# Mutating a helical minibinder against a DUF2505 protein

## The starting design

The starting design was a 66-residue minibinder with three helices, set against a DUF2505 domain-containing protein from Amycolatopsis taiwanensis. All structures and binding changes described here were predicted by computation, and none was measured.

Target sequence: MAFPIEHRAEFTQSLAEVFTALSDRDALQTRLDAIGGINARVATYSHEGDQWSFLLRQGVGADKLPSFVRALHSGDIVVEREQTWARTGEKYTGTEKATVGPIPGDITARSELFVEGDVTVLRVDGEVKIRIPLIGGRFEGFVAGEVTKLLQRETEFTAQWLAAR

Starting binder sequence: DESSLSLSTLLLFIFILFLIFADSEEDFEELKEAFREIAEENAENGGFDVDEAMEAFDEFVEEYKQ

A model of the two together, with the target as the first chain:
């Protein structure tokens, strides 16, 4: 079973301006520096035609983990976020898949960026799935709540970044 | 994939969730309640003892906050 994520944000800037804030490599890194986790960075970035693909990576080095963690998990604790965007007619559509260290599961989402009236709208619909029988749902709920808070912070950052332009 | 849940594995996942997501006392309390629910459900299925699990959780959180 999976736990849903829903998020909607509105911006007063144009579709192109908002998409630049969401897809520009320097804008992505600036957001990660401001609200990303430890060592958050754009690991890969590609833009070909009407398609964009990003890999965002963050985490904690093994040398900074307590001994009980190192006894149970070798290596760094890594969060990877794979993101894509495509221009589709008068809107942009996106996908995301994120994984969190050794926790079995993933966070997935689909996004749309489009104009509605005189605002640009970002919609995100996703889910958290943790593959631990019987008990994964409780962790799914907690993670979904935290991801929703992160999406709100990212929206606020994006709005401030755009207002400063 | 986990074939069975151990207390140490559960504590590892809790630590990772604290490490990645929790940044307030409200987040810690929310995760503690989730952990309690899991421990209670696990105990019903013949898993680890709830009182022992909550004691381990409290010690674990104290180490994390150090």

Helix 1 of the binder supplied most of the hydrophobic contact. On one side, its Leu12 and Phe15 met the target stretch from Pro66 to His73. Its Ile16, Leu19 and Ile20 reached the target strands bearing Val60, Ile77 and Val79, while its Leu10, Phe13, Ile14 and Leu17 gathered around target Phe139.

Helix 2 ran along the target helix carrying Phe139 and Phe142, and acidic binder residues in and just before helix 2 formed salt bridges with target Arg138, Lys149 and Arg153. Helix 3 touched target Phe68 through binder Phe60. Each trial was compared with the parent sequence, meaning the best design up to that point.

## Trial 1: phenylalanine 15 to histidine and aspartate 27 to histidine

Changing phenylalanine 15 to histidine and aspartate 27 to histidine made the binder less sticky toward the target in the prediction. In the parent sequence, Phe15 had rested against target Pro66, Phe68 and Val69, and Asp27 had paired with target Lys149 while lying near the like-charged Glu146. The variant could not be placed reliably on the target. A polar ring on a hydrophobic patch and a lost salt bridge were both plausible causes, but their effects could not be separated. Neither mutation was kept.

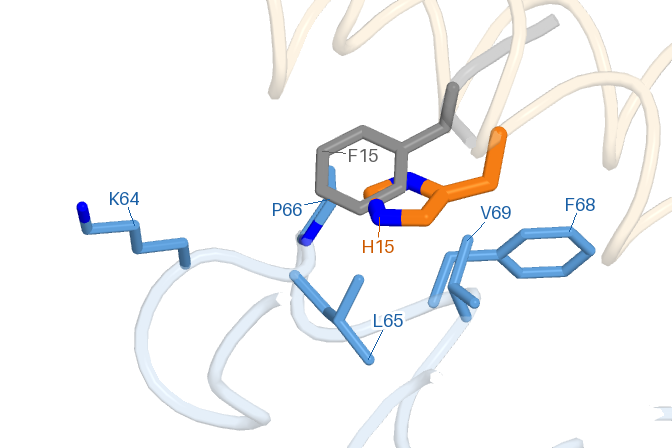
Binder phenylalanine 15 (gray) to histidine (orange), with target residues including Pro66, Phe68 and Val69 in blue. In every panel, a dashed line is a polar contact in that particular model; the text goes by what most predictions agree on, which may be fewer bonds.

## Trial 2: phenylalanine 60 to tyrosine

The binder bearing phenylalanine 60 to tyrosine was predicted to perform like the parent sequence. Either ring on helix 3 lay against target Phe68, so the added hydroxyl seemed to be tolerated without offering anything useful. The mutation was set aside.

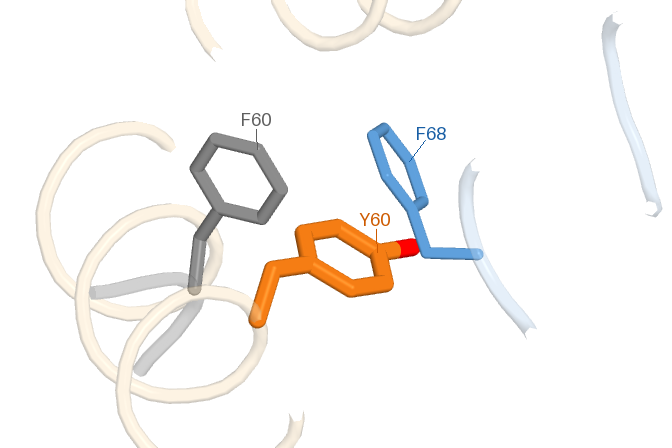
Binder phenylalanine 60 to tyrosine beside target Phe68.

## Trial 3: phenylalanine 60 to leucine

Between the parent sequence and the phenylalanine 60 to leucine variant, the better predicted binder was the variant. Leu60 kept the contact with target Phe68 and also reached Pro66. Elsewhere, binder Ser8 shifted from target Leu72 to Phe68, and binder Asp27 came against target Glu146. A smaller, branched side chain may have fitted this surface better than either aromatic ring. Leu60 was carried forward.

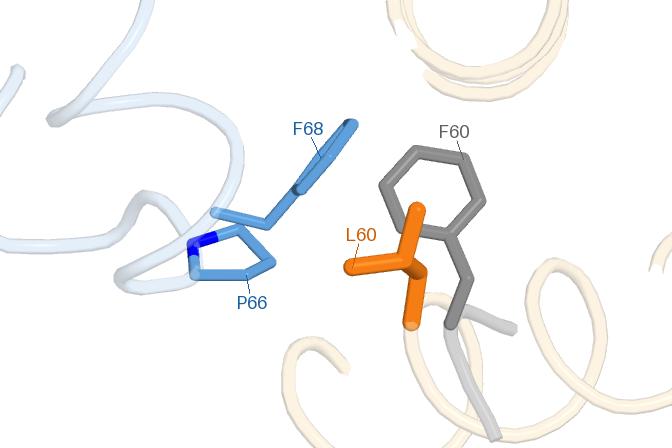
Binder phenylalanine 60 to leucine near target Pro66 and Phe68, with the earlier binder superimposed on the new pose.

## Trial 4: leucine 12 to arginine

With leucine 12 changed to arginine, binding was expected to be poorer. Leu12 on helix 1 had nestled against target Val69 and Leu72, whereas the variant had no dependable binding pose. Those aliphatic neighbours offered nothing to compensate for burying a charge, which probably counted against arginine. Leu12 stayed.

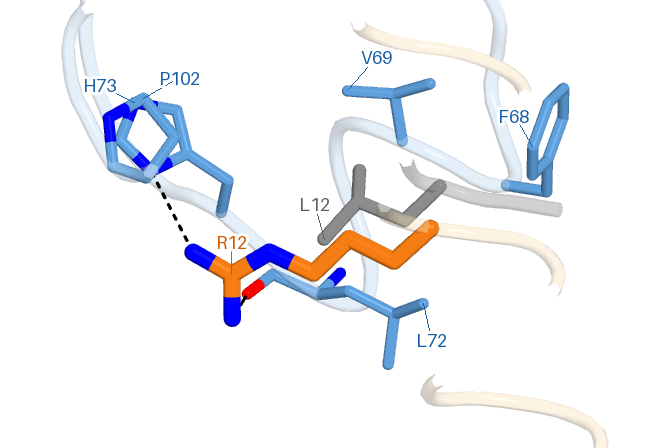
Binder leucine 12 to arginine among target Phe68, Val69, Leu72, His73 and Pro102.

## Trial 5: serine 8 to lysine

Serine 8 to lysine was predicted to be a wash. Near the start of helix 1, Ser8 had touched target Phe68, and the longer lysine lay against target Leu72 instead. Binder Glu63 gained a hydrogen bond to target Ser67, while binder Asp27 lost its packing with target Glu146. These exchanges apparently brought no net benefit, and Ser8 was retained.

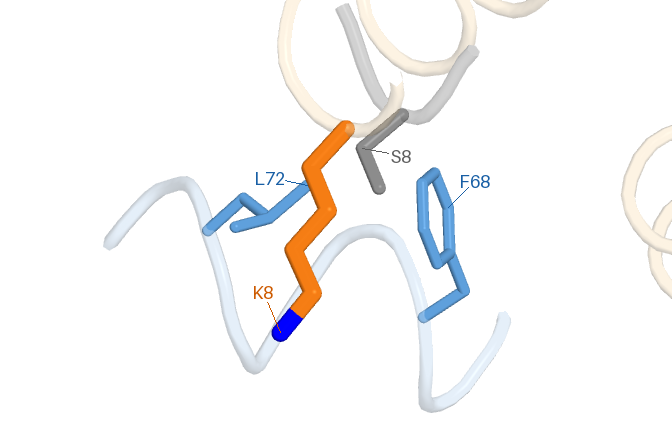
Binder serine 8 to lysine with target Phe68 and Leu72.

## Trial 6: phenylalanine 13 to valine

Phenylalanine 13 to valine rendered the modelled binder stickier toward the target. In the parent sequence, this helix 1 ring had contacted the target loop residues Ile103, Pro104 and Ile132. Valine kept only Ile132 of these and also met target Phe139, while binder Leu5 parted from Ile132. The contacts alone did not explain the gain, though a compact side chain may have let the helix settle more comfortably beside the loops. Val13 joined the parent sequence.

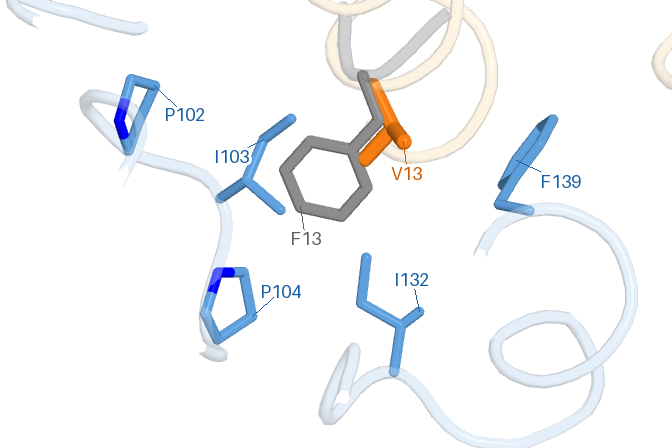
Binder phenylalanine 13 to valine near target Ile103, Pro104, Ile132 and Phe139.

## Trial 7: leucine 17 to arginine

The binder carrying leucine 17 to arginine fell far short of the parent sequence in predicted binding. Leu17 had sat against target Ile103 and Phe139, in the middle of the hydrophobic face of helix 1. With arginine, no trustworthy arrangement of the complex emerged. A long, charged side chain was probably very costly in such a nonpolar place, and the mutation was dropped.

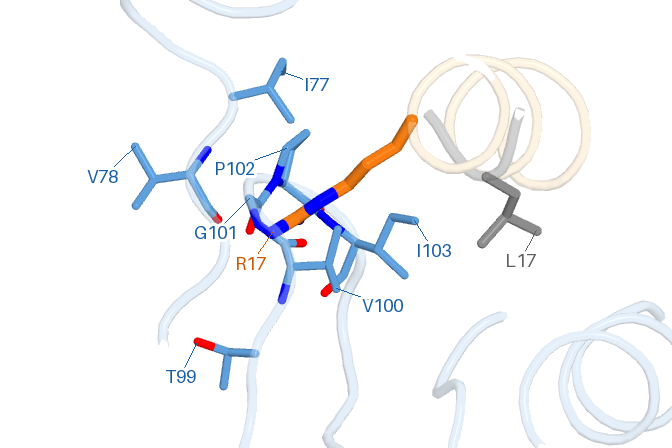
Binder leucine 17 to arginine, with the variant overlaid on the earlier pose near target Ile77, Val100, Pro102 and Ile103.

## Trial 8: leucine 19 to valine and glutamate 30 to lysine

When leucine 19 to valine was combined with glutamate 30 to lysine, neither the variant nor the parent sequence stood out as the better predicted binder. The shorter Val19 still reached target Val60 but no longer Ile77. On helix 2, Glu30 had leaned on target Phe142 close to the negative Glu146. Lys30 gave up that packing and lay near target Lys149, trading one like-charge pairing for another. New contacts from binder Asp27 to target Phe142 and from binder Leu31 to target Phe139 may have offset the losses. Neither mutation was adopted.

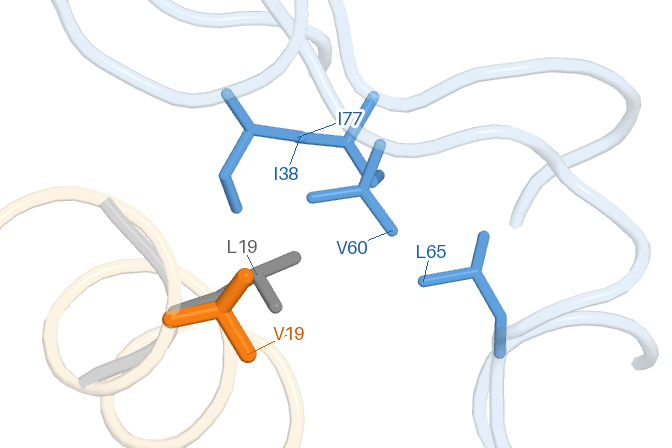
Binder leucine 19 to valine with target Ile38, Val60, Leu65 and Ile77.

## Trial 9: isoleucine 38 to valine

Once binder isoleucine 38 was changed to valine, binding was expected to be better. Both side chains on helix 2 touched target Ile135, Arg138 and Phe139, and the new contact was between binder Ala34 and target Phe139. Trimming one carbon may have allowed the neighbouring turn of the helix to approach that ring. Val38 was carried forward.

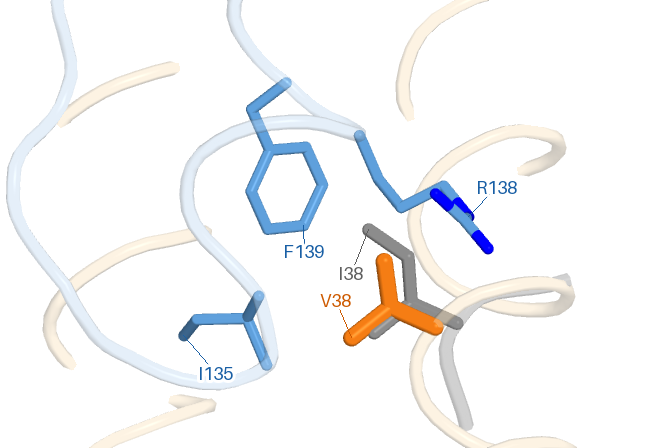
Binder isoleucine 38 to valine beside target Ile135, Arg138 and Phe139.

## Trial 10: phenylalanine 15 to tyrosine

Phenylalanine 15 to tyrosine was a predicted setback. Tyr15 retained the contacts with target Pro66 and Val69 and added Phe68, and binder Asp27 reached target Phe142. However, binder Ser8 and Leu11 both came away from target Phe68, and binder Val13 left target Ile132. Accommodating the hydroxyl may have disturbed the earlier turns of helix 1, so that a local gain cost packing elsewhere. Phe15 stayed.

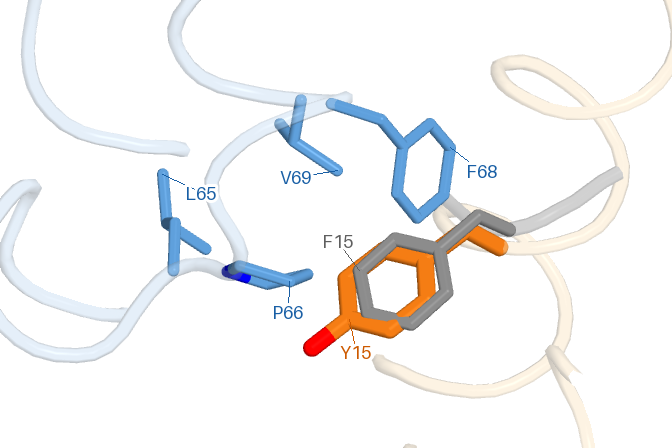
Binder phenylalanine 15 to tyrosine with target Leu65, Pro66, Phe68 and Val69.

## Trial 11: leucine 12 to methionine

Leucine 12 to methionine left the modelled binder about as sticky as before. Leu12 had touched target Val69 and Leu72, whereas methionine held only Leu72, and binder Val13 lost touch with target Phe139. Taken with the arginine result, this suggested that nonpolar character mattered more here than exact shape. The parent sequence was unchanged.

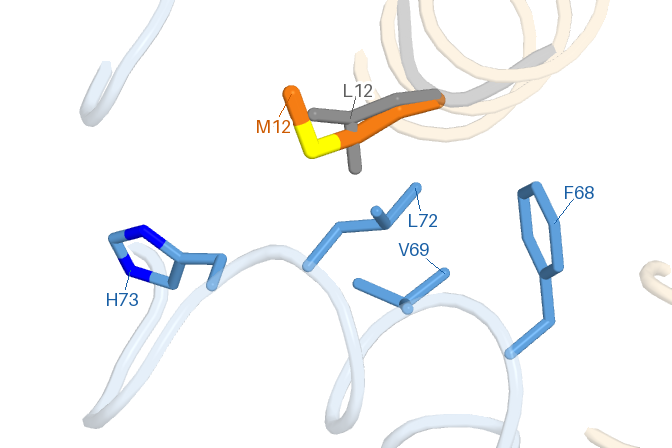
Binder leucine 12 to methionine near target Phe68, Val69, Leu72 and His73.

## Trial 12: aspartate 27 to serine and alanine 34 to threonine

The binder bearing aspartate 27 to serine and alanine 34 to threonine was predicted to outperform the parent sequence. Asp27 had formed a salt bridge with target Lys149 but had also pressed against the like-charged Glu146. Neutral Ser27 gave up the bridge and formed a hydrogen bond with Glu146. Further along helix 2, Thr34 maintained alanine's contact with target Phe139, and binder Leu31 now reached that ring too. Relief of repulsion and fuller packing could each have helped, but neither mutation was tested alone. Both were kept.

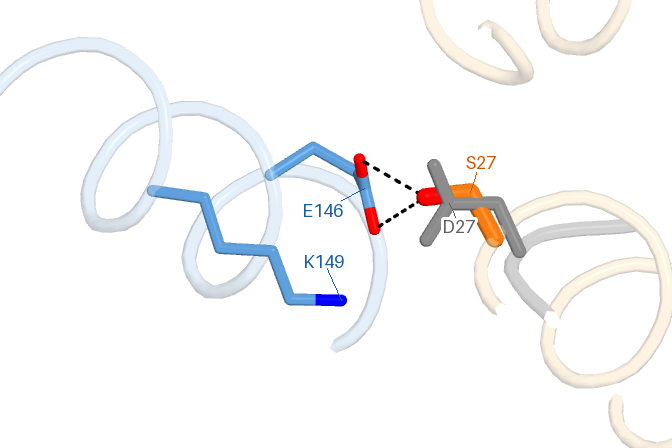
Binder aspartate 27 to serine with target Glu146 and Lys149.

## Trial 13: glutamate 41 to aspartate

Of the parent sequence and the glutamate 41 to aspartate variant, neither was clearly the better binder in the prediction. The shorter acid on helix 2 preserved the salt bridge with target Arg138, whose flexible side chain could presumably accommodate either length. Glu41 was retained.

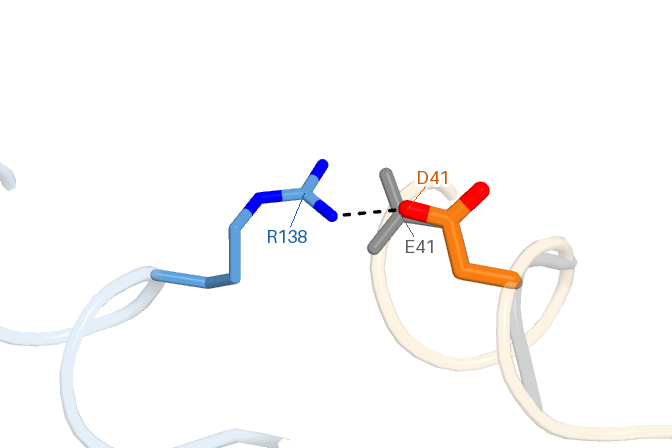
Binder glutamate 41 to aspartate beside target Arg138.

## Trial 14: leucine 10 to threonine and phenylalanine 15 to tryptophan

With leucine 10 changed to threonine and phenylalanine 15 to tryptophan, binding was expected to be much poorer. Leu10 had lain against target Phe139, but threonine only grazed that ring and Ile135. Trp15, like tyrosine before it, added target Phe68 to Pro66 and Val69 while binder Ser8 lost Phe68.

Binder Leu19 also left target Ile77 and binder Leu31 left target Phe139, although new contacts formed with target Arg138 and Val143. Thinner hydrophobic cover at position 10, an oversized ring at position 15, or both could have been responsible. The pair was discarded.

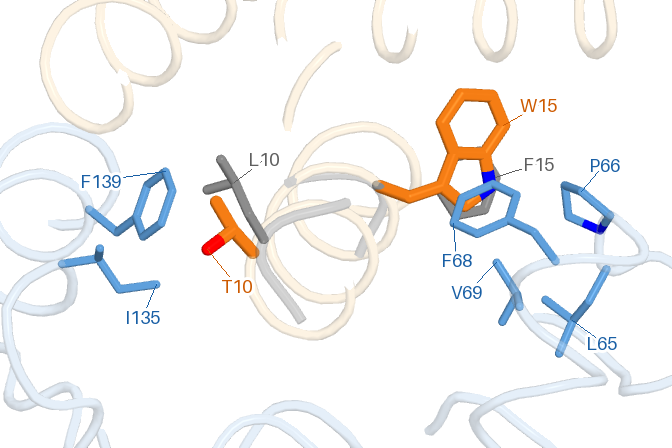
Binder leucine 10 to threonine and phenylalanine 15 to tryptophan, with target Pro66, Phe68, Val69, Ile135 and Phe139.

## Trial 15: serine 24 to aspartate

Serine 24 to aspartate made little difference to predicted binding. In the loop between helices 1 and 2, neither residue touched the target consistently, which probably explained the tolerance. Nearby, target Lys149 exchanged a salt bridge with binder Glu30 for a hydrogen bond with binder Ser27. Ser24 stayed.

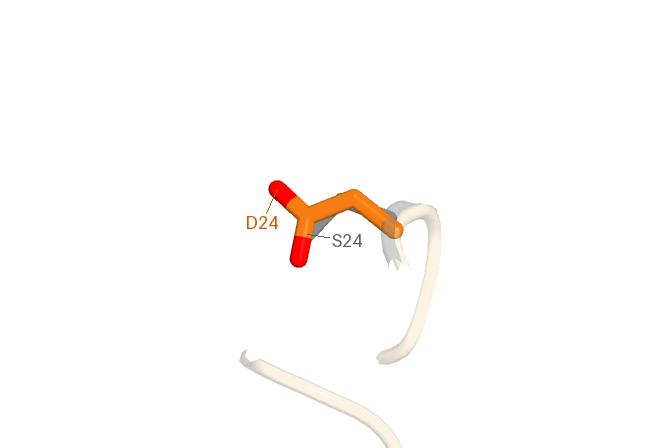
Binder serine 24 to aspartate, with no target residue near enough to be drawn.

## Trial 16: leucine 31 to serine

Leucine 31 to serine made the binder far less sticky toward the target in the prediction. From helix 2, Leu31 had spanned target Phe139 and Phe142, and serine reached only Phe142. Binder Leu10 also moved from target Phe139 to Ile135, and binder Tyr64 lost target Lys64. New contacts with target Leu134 and Val143 evidently did not compensate. A small polar side chain probably left the two aromatic rings poorly covered, and the mutation was dropped.

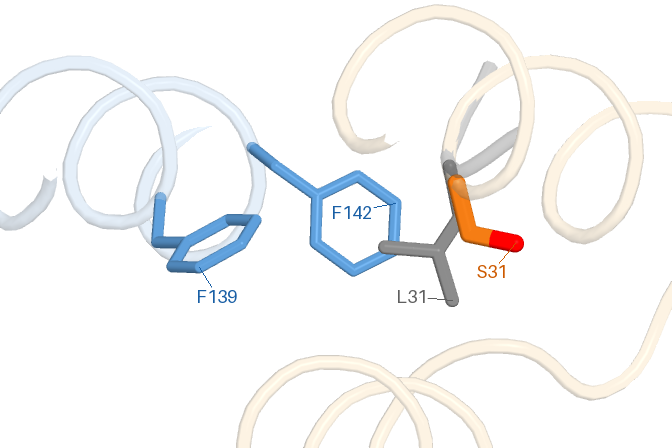
Binder leucine 31 to serine beside target Phe139 and Phe142.

## Trial 17: isoleucine 20 to alanine

The binder with isoleucine 20 changed to alanine roughly matched the parent sequence in computed binding. Near the end of helix 1, Ile20 had rested on target Val79. Alanine merely brushed target Gln58, Val79 and Val100, and binder Leu31 lost its contact with target Phe139. The contacts did not show why these losses were tolerated. Ile20 was retained.

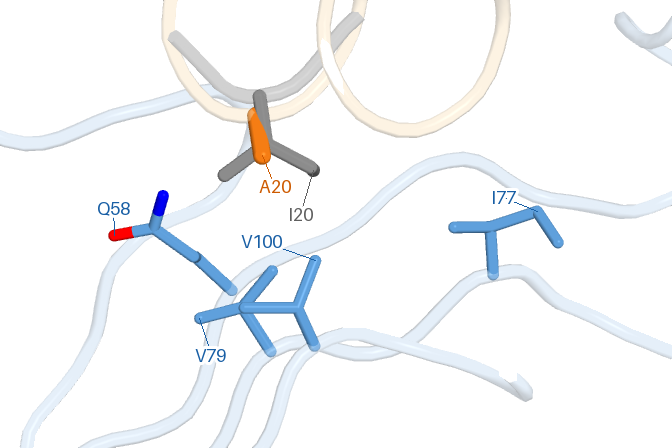
Binder isoleucine 20 to alanine near target Gln58, Ile77, Val79 and Val100.

## The final design

The best design was the one from trial 12. It carried phenylalanine 13 to valine, aspartate 27 to serine, alanine 34 to threonine, isoleucine 38 to valine and phenylalanine 60 to leucine. Its predicted binding was far better than that of the starting design, and its interface was modelled with confidence.

Final binder sequence: DESSLSLSTLLLVIFILFLIFADSEESFEELKETFREVAEENAENGGFDVDEAMEAFDELVEEYKQ

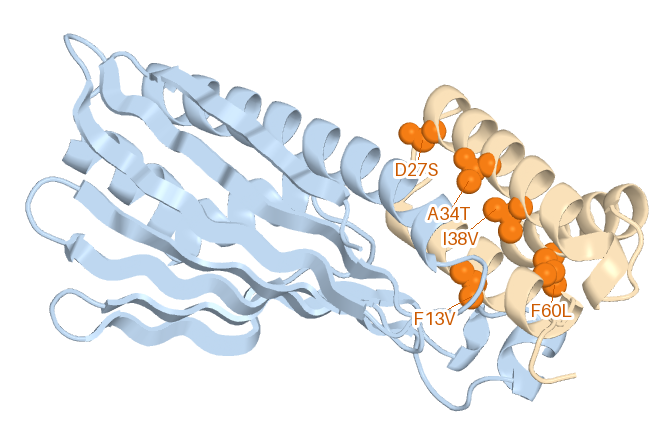
The whole final complex, with the target in pale blue, the binder in pale orange and the side chains that differ from the start as orange spheres.

## What this target wants from a binder

The predictions favored hydrophobic cover around target Phe139 and Phe142, supplied by binder Leu10, Ile14, Leu17, Phe21, Leu31 and Val38. At a second patch, from target Pro66 to Leu72, they favored leucine or methionine at binder position 12 and phenylalanine at 15. Binder Ile16 and Leu19 extended the interface onto the target strands, where neighbouring position 20 tolerated alanine. More bulk was not always helpful, since valine at 13 and 38 and leucine at 60 each improved predicted binding over a larger hydrophobic residue.

Among the polar contacts, either acid at binder position 41 paired with target Arg138, and binder Asp23 and Glu37 kept their salt bridges to target Arg153 and Arg138, respectively. A neutral serine at binder position 27, facing target Glu146, was favored in combination with threonine at 34. Binder positions 8 and 24 each accepted the charged residue tried.

The predictions argued against arginine at binder positions 12 and 17, serine at 31 and tyrosine at 15, with the large penalties at 17 and 31. Histidine at 15 or 27, tryptophan at 15 and threonine at 10 were also suspect, though tested only in paired mutations. Overall, the favored binder had well-fitted nonpolar side chains on both hydrophobic patches and kept its charges at their margins.